# Designing a minibinder against an aldo/keto reductase from Gammaproteobacteria

Target sequence, possibly one domain of the enzyme: TAQIYGNEAEVGQAIAESGVPRDQLFLTTKIWVDNYAADKLIPSLRDSLAKLRTEYVDLLLIHWPAPGNGVELREYMTALAEAKPLGLPRQIGVSNFNIELTRQAIEVVGTGEIATNQIELSPYLQNPALTAFLQEQGIAV

Starting minibinder, 67 residues: GSSPRRIVVRITVRSRRPEIRRRVRRILKKAKSAVELLLLFLRFVKEYNDRGDDDDRIYATIELEIE

All structures and binding effects described here were computed, and none was measured.

## 1. R10->Y and A60->S

The first candidate carried R10->Y and A60->S and was predicted to bind worse than the starting design, which remained the template for further mutations. Binder R10, on the first strand, had rested against target Q3, while binder A60, on the second, had made backbone hydrogen bonds to target Q24 and F26. The candidate could not be placed reliably on the target, and either mutation may have been responsible.

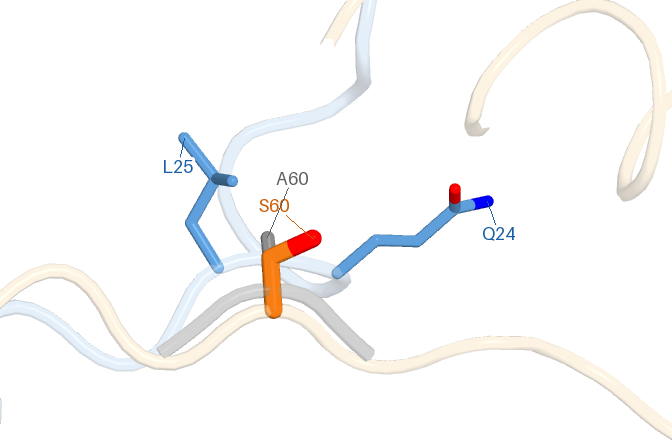
A60->S near target Q24 and L25, with the old side chain in gray, the new one in orange and target residues in blue. Dashes in these pictures mark polar contacts in a single prediction; some don't hold up in repeat predictions, and the text doesn't count them.

## 2. A34->W and I62->L

With A34->W and I62->L, predicted affinity was essentially unchanged, and the template was kept. On the binder's second helix, A34 had touched only target I4. Tryptophan also reached target Y5, G6 and E10 and hydrogen-bonded to the Y5 backbone, though binder V35 and I66 lost contacts. On the second strand, leucine preserved the packing of I62 against target I15 and L27, as might be expected of a similarly sized hydrophobic residue.

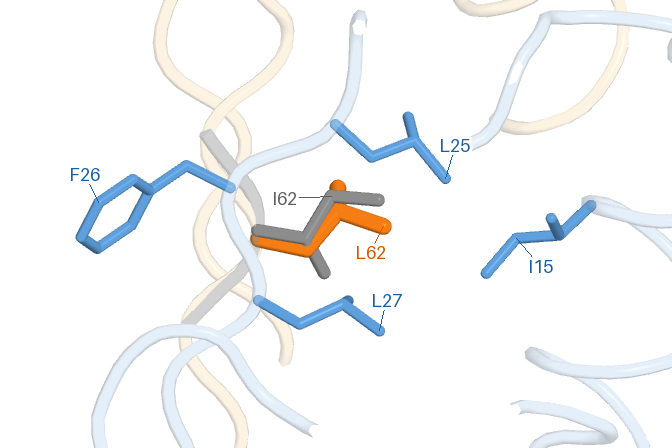
I62->L beside target I15, L25, F26 and L27.

## 3. N49->D and E63->K

The combination of N49->D and E63->K was inferior by the score and was dropped. Binder N49 had hydrogen-bonded to target Q24 from the second helix, and binder E63 had lain against target T28. No dependable model of the new complex emerged. Aspartate lacks the hydrogen-bond donor of asparagine, and lysine reverses a charge in the neighborhood of target K30, so both mutations were plausible causes.

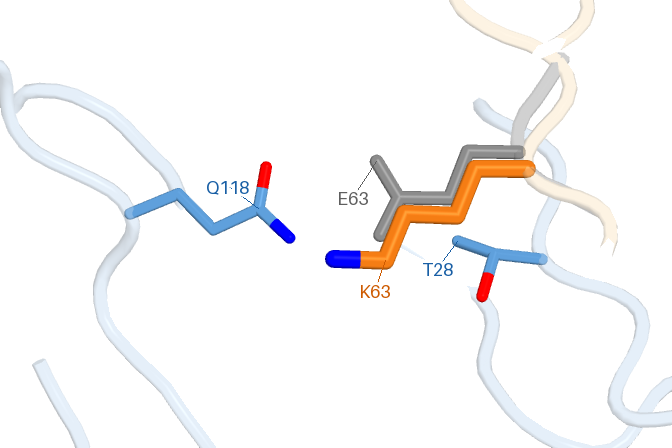
E63->K with target T28 and Q118.

## 4. A34->G and E65->S

Predicted affinity increased with A34->G and E65->S, and this candidate became the template. Glycine gave up most of the helix's contact with target I4 at that position. On the second strand, serine replaced the salt bridge from binder E65 to target K30 with a hydrogen bond and packing.

Binder E63 now formed the salt bridge to K30, so the lysine still had an acidic partner. Binder V9 and L42 also picked up target V11 and A14, respectively. These adjustments may have helped, but neither mutation was tested alone.

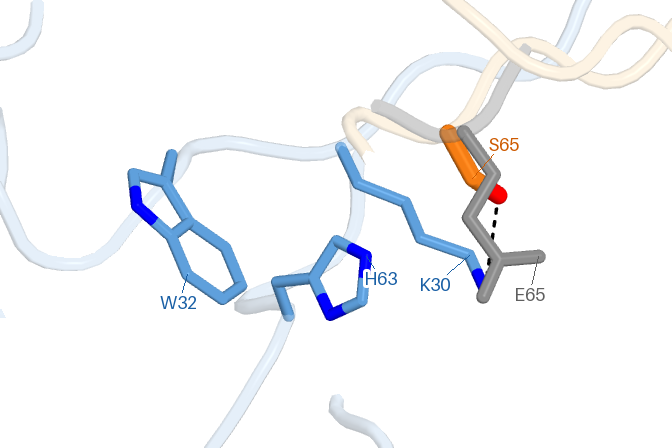
E65->S near target K30, W32 and H63.

## 5. V8->Y and L64->K

A candidate with V8->Y and L64->K was predicted to bind worse and was set aside. Binder V8 had lain against target Q3 and Y5, and binder L64 had packed among target E8, V11 and L52. The new binding position was uncertain. A charge beside V11 and L52 could be costly, although the bulkier tyrosine might also have disturbed the first strand.

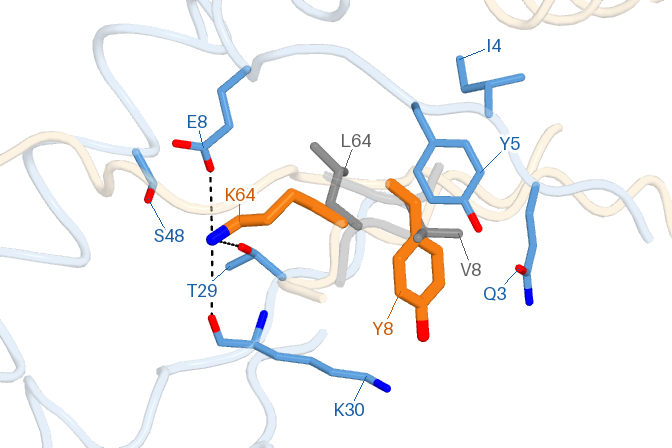
L64->K and V8->Y with target Q3, I4, Y5, E8, T29, K30 and S48.

## 6. L39->I and L42->A

L39->I and L42->A, both on the second helix, sharply decreased predicted affinity and were discarded. Binder L39 had touched target A14, E17 and S18, while binder L42 had covered target A14, I15, S18 and V20. The candidate found no convincing place on the target. Alanine probably left much of that largely nonpolar patch uncovered, though the branching of isoleucine next to the helix backbone may also have mattered.

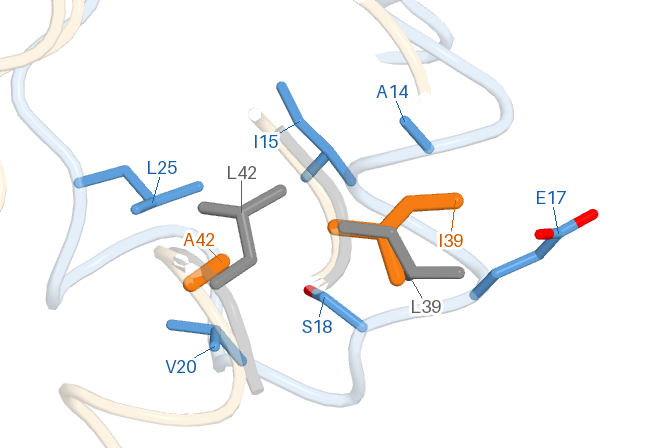
L42->A and L39->I against target A14, I15, E17, S18, V20 and L25.

## 7. L42->A and R57->D

Pairing L42->A with R57->D gave a candidate far inferior by the score, so the template stayed. Its complex could not be modelled with confidence. Besides shortening the leucine, it replaced a binder loop arginine that had formed a salt bridge with target D23, potentially turning attraction into repulsion. Two large losses sharing L42->A suggested that the leucine mattered, without isolating its effect.

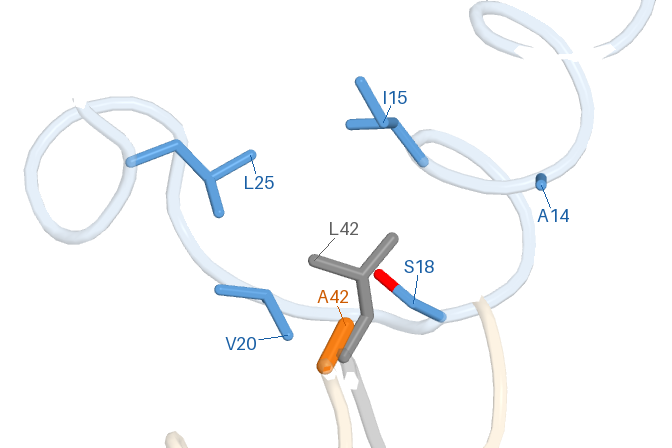
L42->A facing target A14, I15, S18, V20 and L25.

## 8. I66->Q

The single mutation I66->Q left the candidate level by the score, and it was not adopted here. Near the end of the binder's second strand, glutamine packed against target W32 as isoleucine had, suggesting that this contact could accept a polar side chain. Elsewhere, binder S65 lost its hydrogen bond to target K30, and binder R10 and L42 lost contact with target Q3 and A14, respectively.

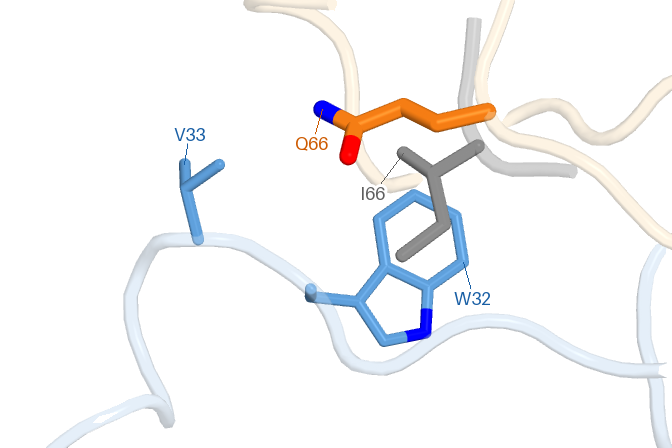
I66->Q beside target W32 and V33.

## 9. R10->Q and A60->Y

With R10->Q and A60->Y, the binder was predicted to bind much worse, and neither mutation was kept. The model gave no trustworthy arrangement of the two chains. Binder A60 had paired with the backbone of target Q24 and F26, where an aromatic ring might not fit. As in candidate 1, however, binder R10 changed too, so disruption of its contact with target Q3 was another possible explanation.

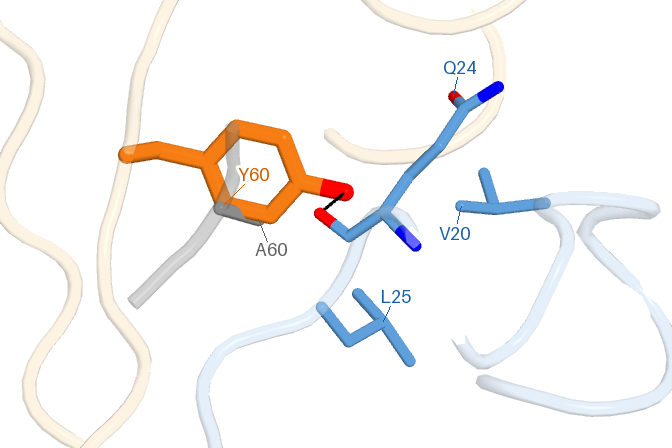
A60->Y near target V20, Q24 and L25.

## 10. L37->M

L37->M on its own greatly increased predicted affinity, making this candidate the new template. On the binder's second helix, methionine packed against target I4, just as leucine had. Binder I11 gained packing with target A2 and binder Y59 with target D23, while binder L39 and R43 lost contact with target S18. The flexible, unbranched methionine may have fitted around I4 more comfortably, but the contacts alone did not explain so large a gain.

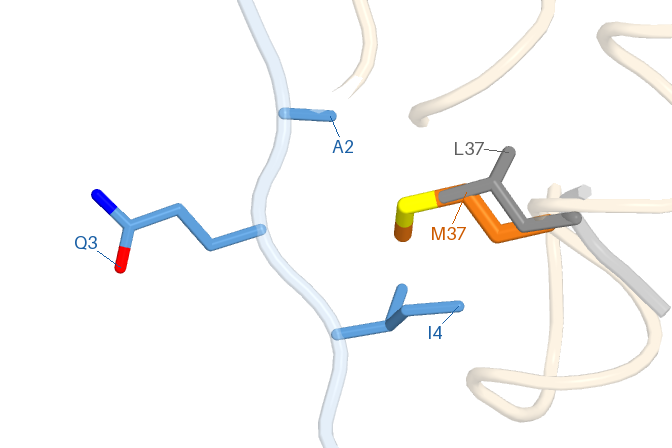
L37->M with target A2, Q3 and I4.

## 11. I66->Q

I66->Q, now made on the template containing M37, was superior by the score and was carried forward. Glutamine again kept the contact with target W32. This time the losses seen in candidate 8 did not appear, and binder I7 gained packing against target E8. A polar residue may suit this end of the strand, but the modest structural differences left it unclear why the benefit appeared only on this template.

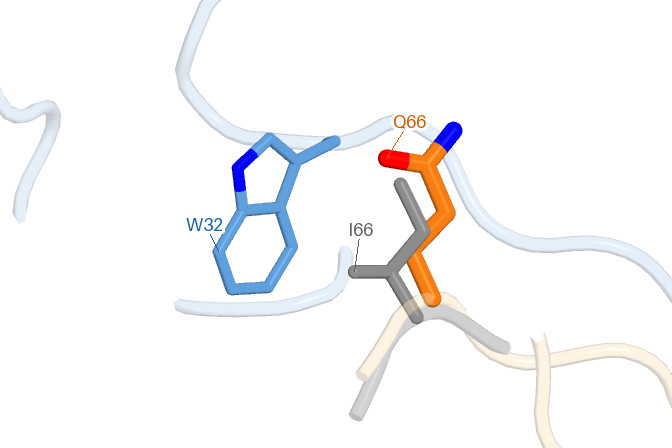
I66->Q against target W32.

## 12. L64->I and Q66->G

Predicted affinity fell steeply with L64->I and Q66->G, and the template was retained. Isoleucine kept the backbone hydrogen bond to target T28 and the packing with target L52, but traded target E8 and V11 for T29. Glycine left target W32 almost untouched at position 66, although binder I7 now reached it. Both mutations removed existing side-chain contacts, and glycine may also have loosened the strand, so the loss could not be assigned to either.

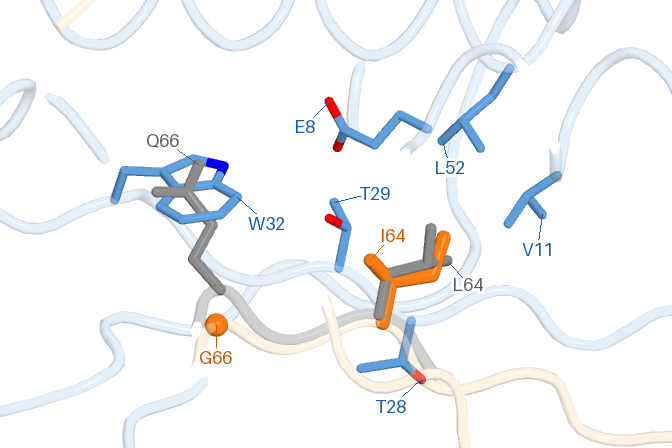
L64->I and Q66->G with target E8, V11, T28, T29, W32 and L52.

## 13. I7->V and A60->G

The candidate carrying I7->V and A60->G was predicted to bind better and took over as the template. On the first strand, valine kept the backbone hydrogen bond to target G6 and the packing with target N7, while giving up packing against G6 and E8. Glycine preserved the backbone bonds to target Q24 and F26.

No new contact accounted for the gain. Limited room at binder position 60 would fit the results with serine, tyrosine and glycine, but each had come with a second mutation.

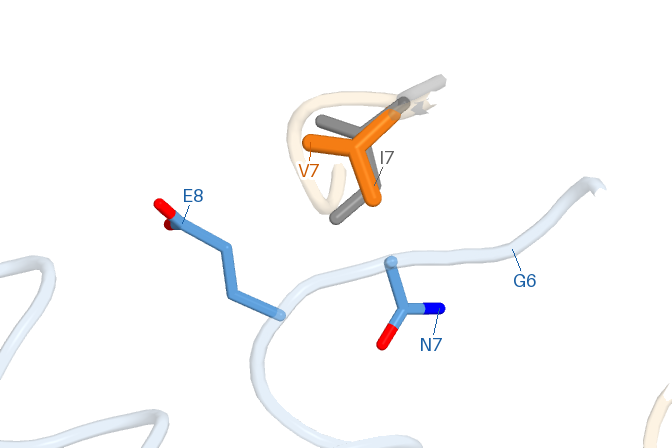
I7->V beside target G6, N7 and E8.

## 14. R5->D and I62->H

R5->D with I62->H proved far inferior by the score and was rejected. Binder R5 had formed a salt bridge from its loop to target D34, and binder I62 had packed against target I15 and L27. How the candidate would sit on the target remained unresolved. Aspartate could repel D34, while polar histidine might fit poorly in a hydrophobic site that had accepted leucine.

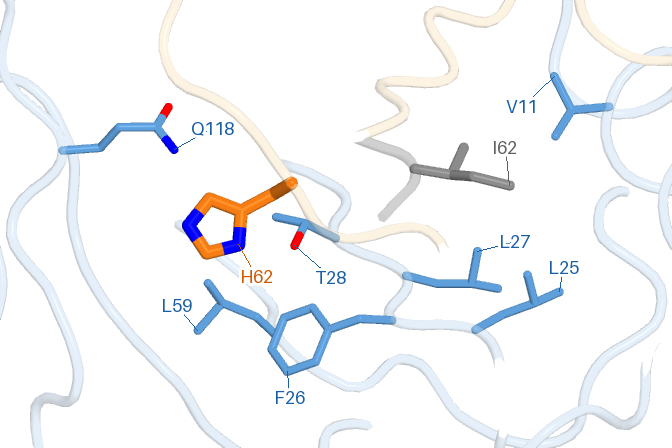
I62->H laid onto the earlier design's pose, with target V11, L25, F26, L27, T28, L59 and Q118.

## 15. S2->H and D54->E

S2->H and D54->E made little difference to predicted affinity and were not retained. Both binder positions lay in loops and had no consistent contact with the target before or after mutation, which probably explained the indifference. Binder E67 lost its packing against target Y5 without an evident overall penalty.

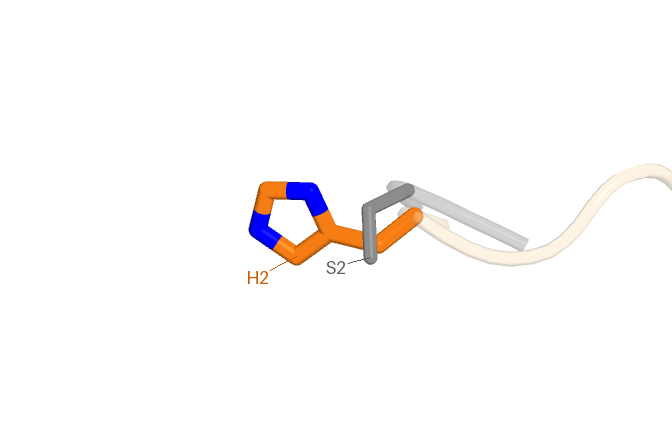
S2->H, with no target residue close enough to be drawn.

## 16. V35->R and I58->V

A candidate with V35->R and I58->V was predicted to bind about as well as the template, which stayed in place. Neither valine nor arginine at binder helix position 35 engaged the target consistently, and both residues at loop position 58 only grazed target Q24. A new hydrogen bond between binder T12 and target T1 came with no clear advantage.

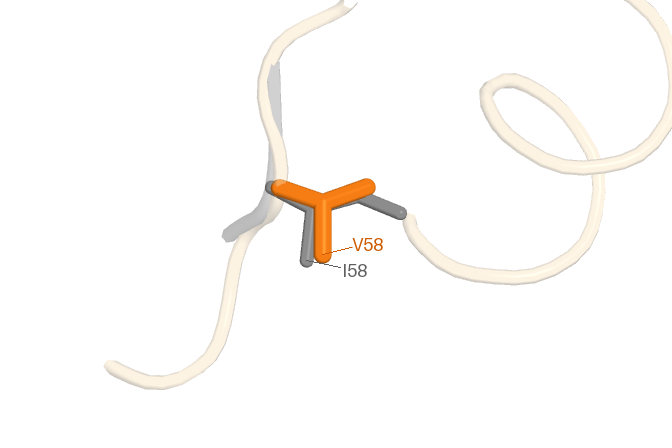
I58->V, with no target residue near enough to show.

## 17. T61->R

T61->R was comparable to the template by the score and was not taken forward. Threonine on the binder's second strand had only brushed target F26, whereas the longer arginine packed against it. Binder L64 also gained a backbone hydrogen bond to target K30. Binder V9 and I11, however, lost their packing on target I4, which may have offset those additions.

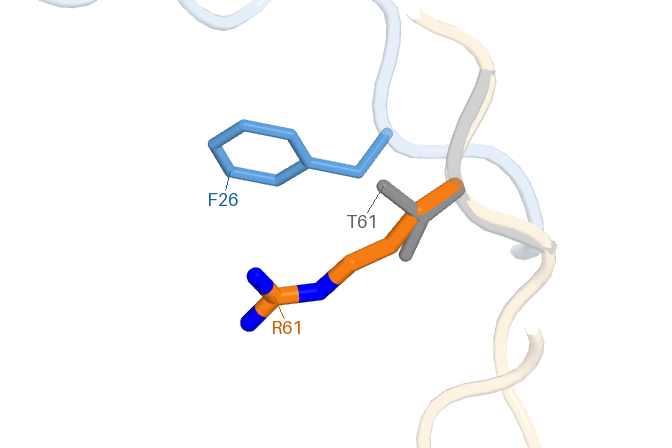
T61->R beside target F26.

## 18. I11->M and E67->V

Predicted affinity held steady with I11->M and E67->V, so the template was unchanged. Methionine reproduced the backbone hydrogen bond from binder position 11 to target A2 and the packing against target A2 and I4. At the binder's C-terminus, valine touched target Y5 as glutamate had, suggesting that this contact did not depend on charge.

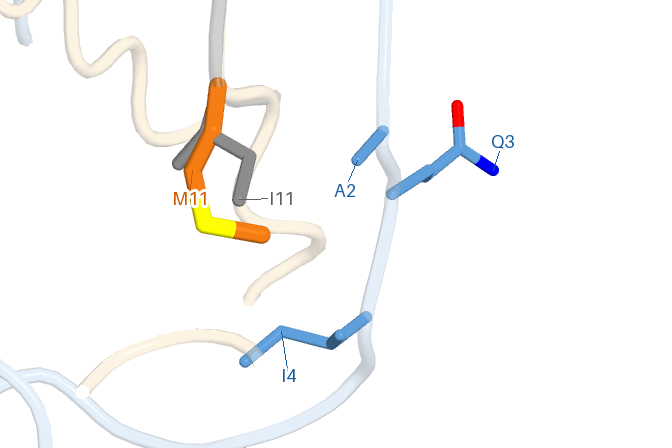
I11->M with target A2, Q3 and I4.

## The final design and what the target favors

The best design was candidate 13, which carried I7->V, A34->G, L37->M, A60->G, E65->S and I66->Q. It was predicted to bind far better than the starting design, and its interface was modelled with confidence.

Final sequence: GSSPRRVVVRITVRSRRPEIRRRVRRILKKAKSGVEMLLLFLRFVKEYNDRGDDDDRIYGTIELSQE

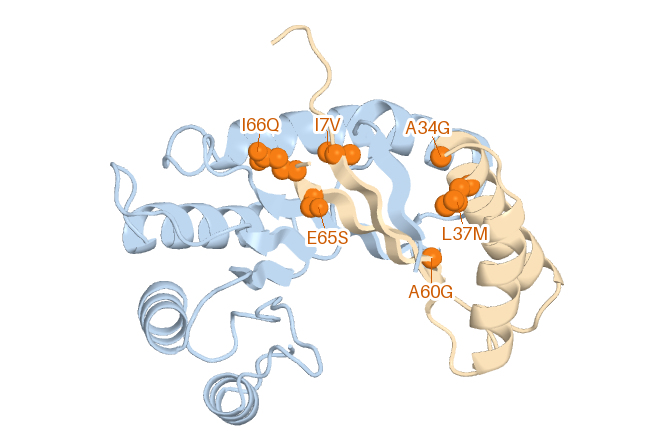
The final complex, with the target in pale blue, the binder in pale orange and side chains that differ from the start as orange spheres.

The predictions favored a binder that paired a strand with each of two target segments. Binder V7, V9 and I11 made backbone hydrogen bonds to target G6, I4 and A2, while binder G60, I62 and L64 bonded to target Q24, F26 and T28.

Hydrophobic side chains supplied the central packing. Methionine at binder position 37, against target I4, had the clearest individual support. The predictions also favored keeping leucine at 42 over target A14, I15 and V20, isoleucine or leucine at 62 against target I15 and L27, and leucine at 64 beside target V11 and L52. The best design had glycine at 34 and 60, although tryptophan was tolerated at 34, and glutamine at 66 against target W32 helped once M37 was present.

Around this core, the favored design matched binder R5 with target D34, binder R57 with target D23, binder E63 and S65 with target K30, and binder N49 with target Q24. The predictions argued against reversing those charges, shrinking L42, enlarging position 60, replacing R10, or putting polar or charged residues at 62 and 64. Those cautions all came from paired mutations, so they apply most firmly to the combinations tested.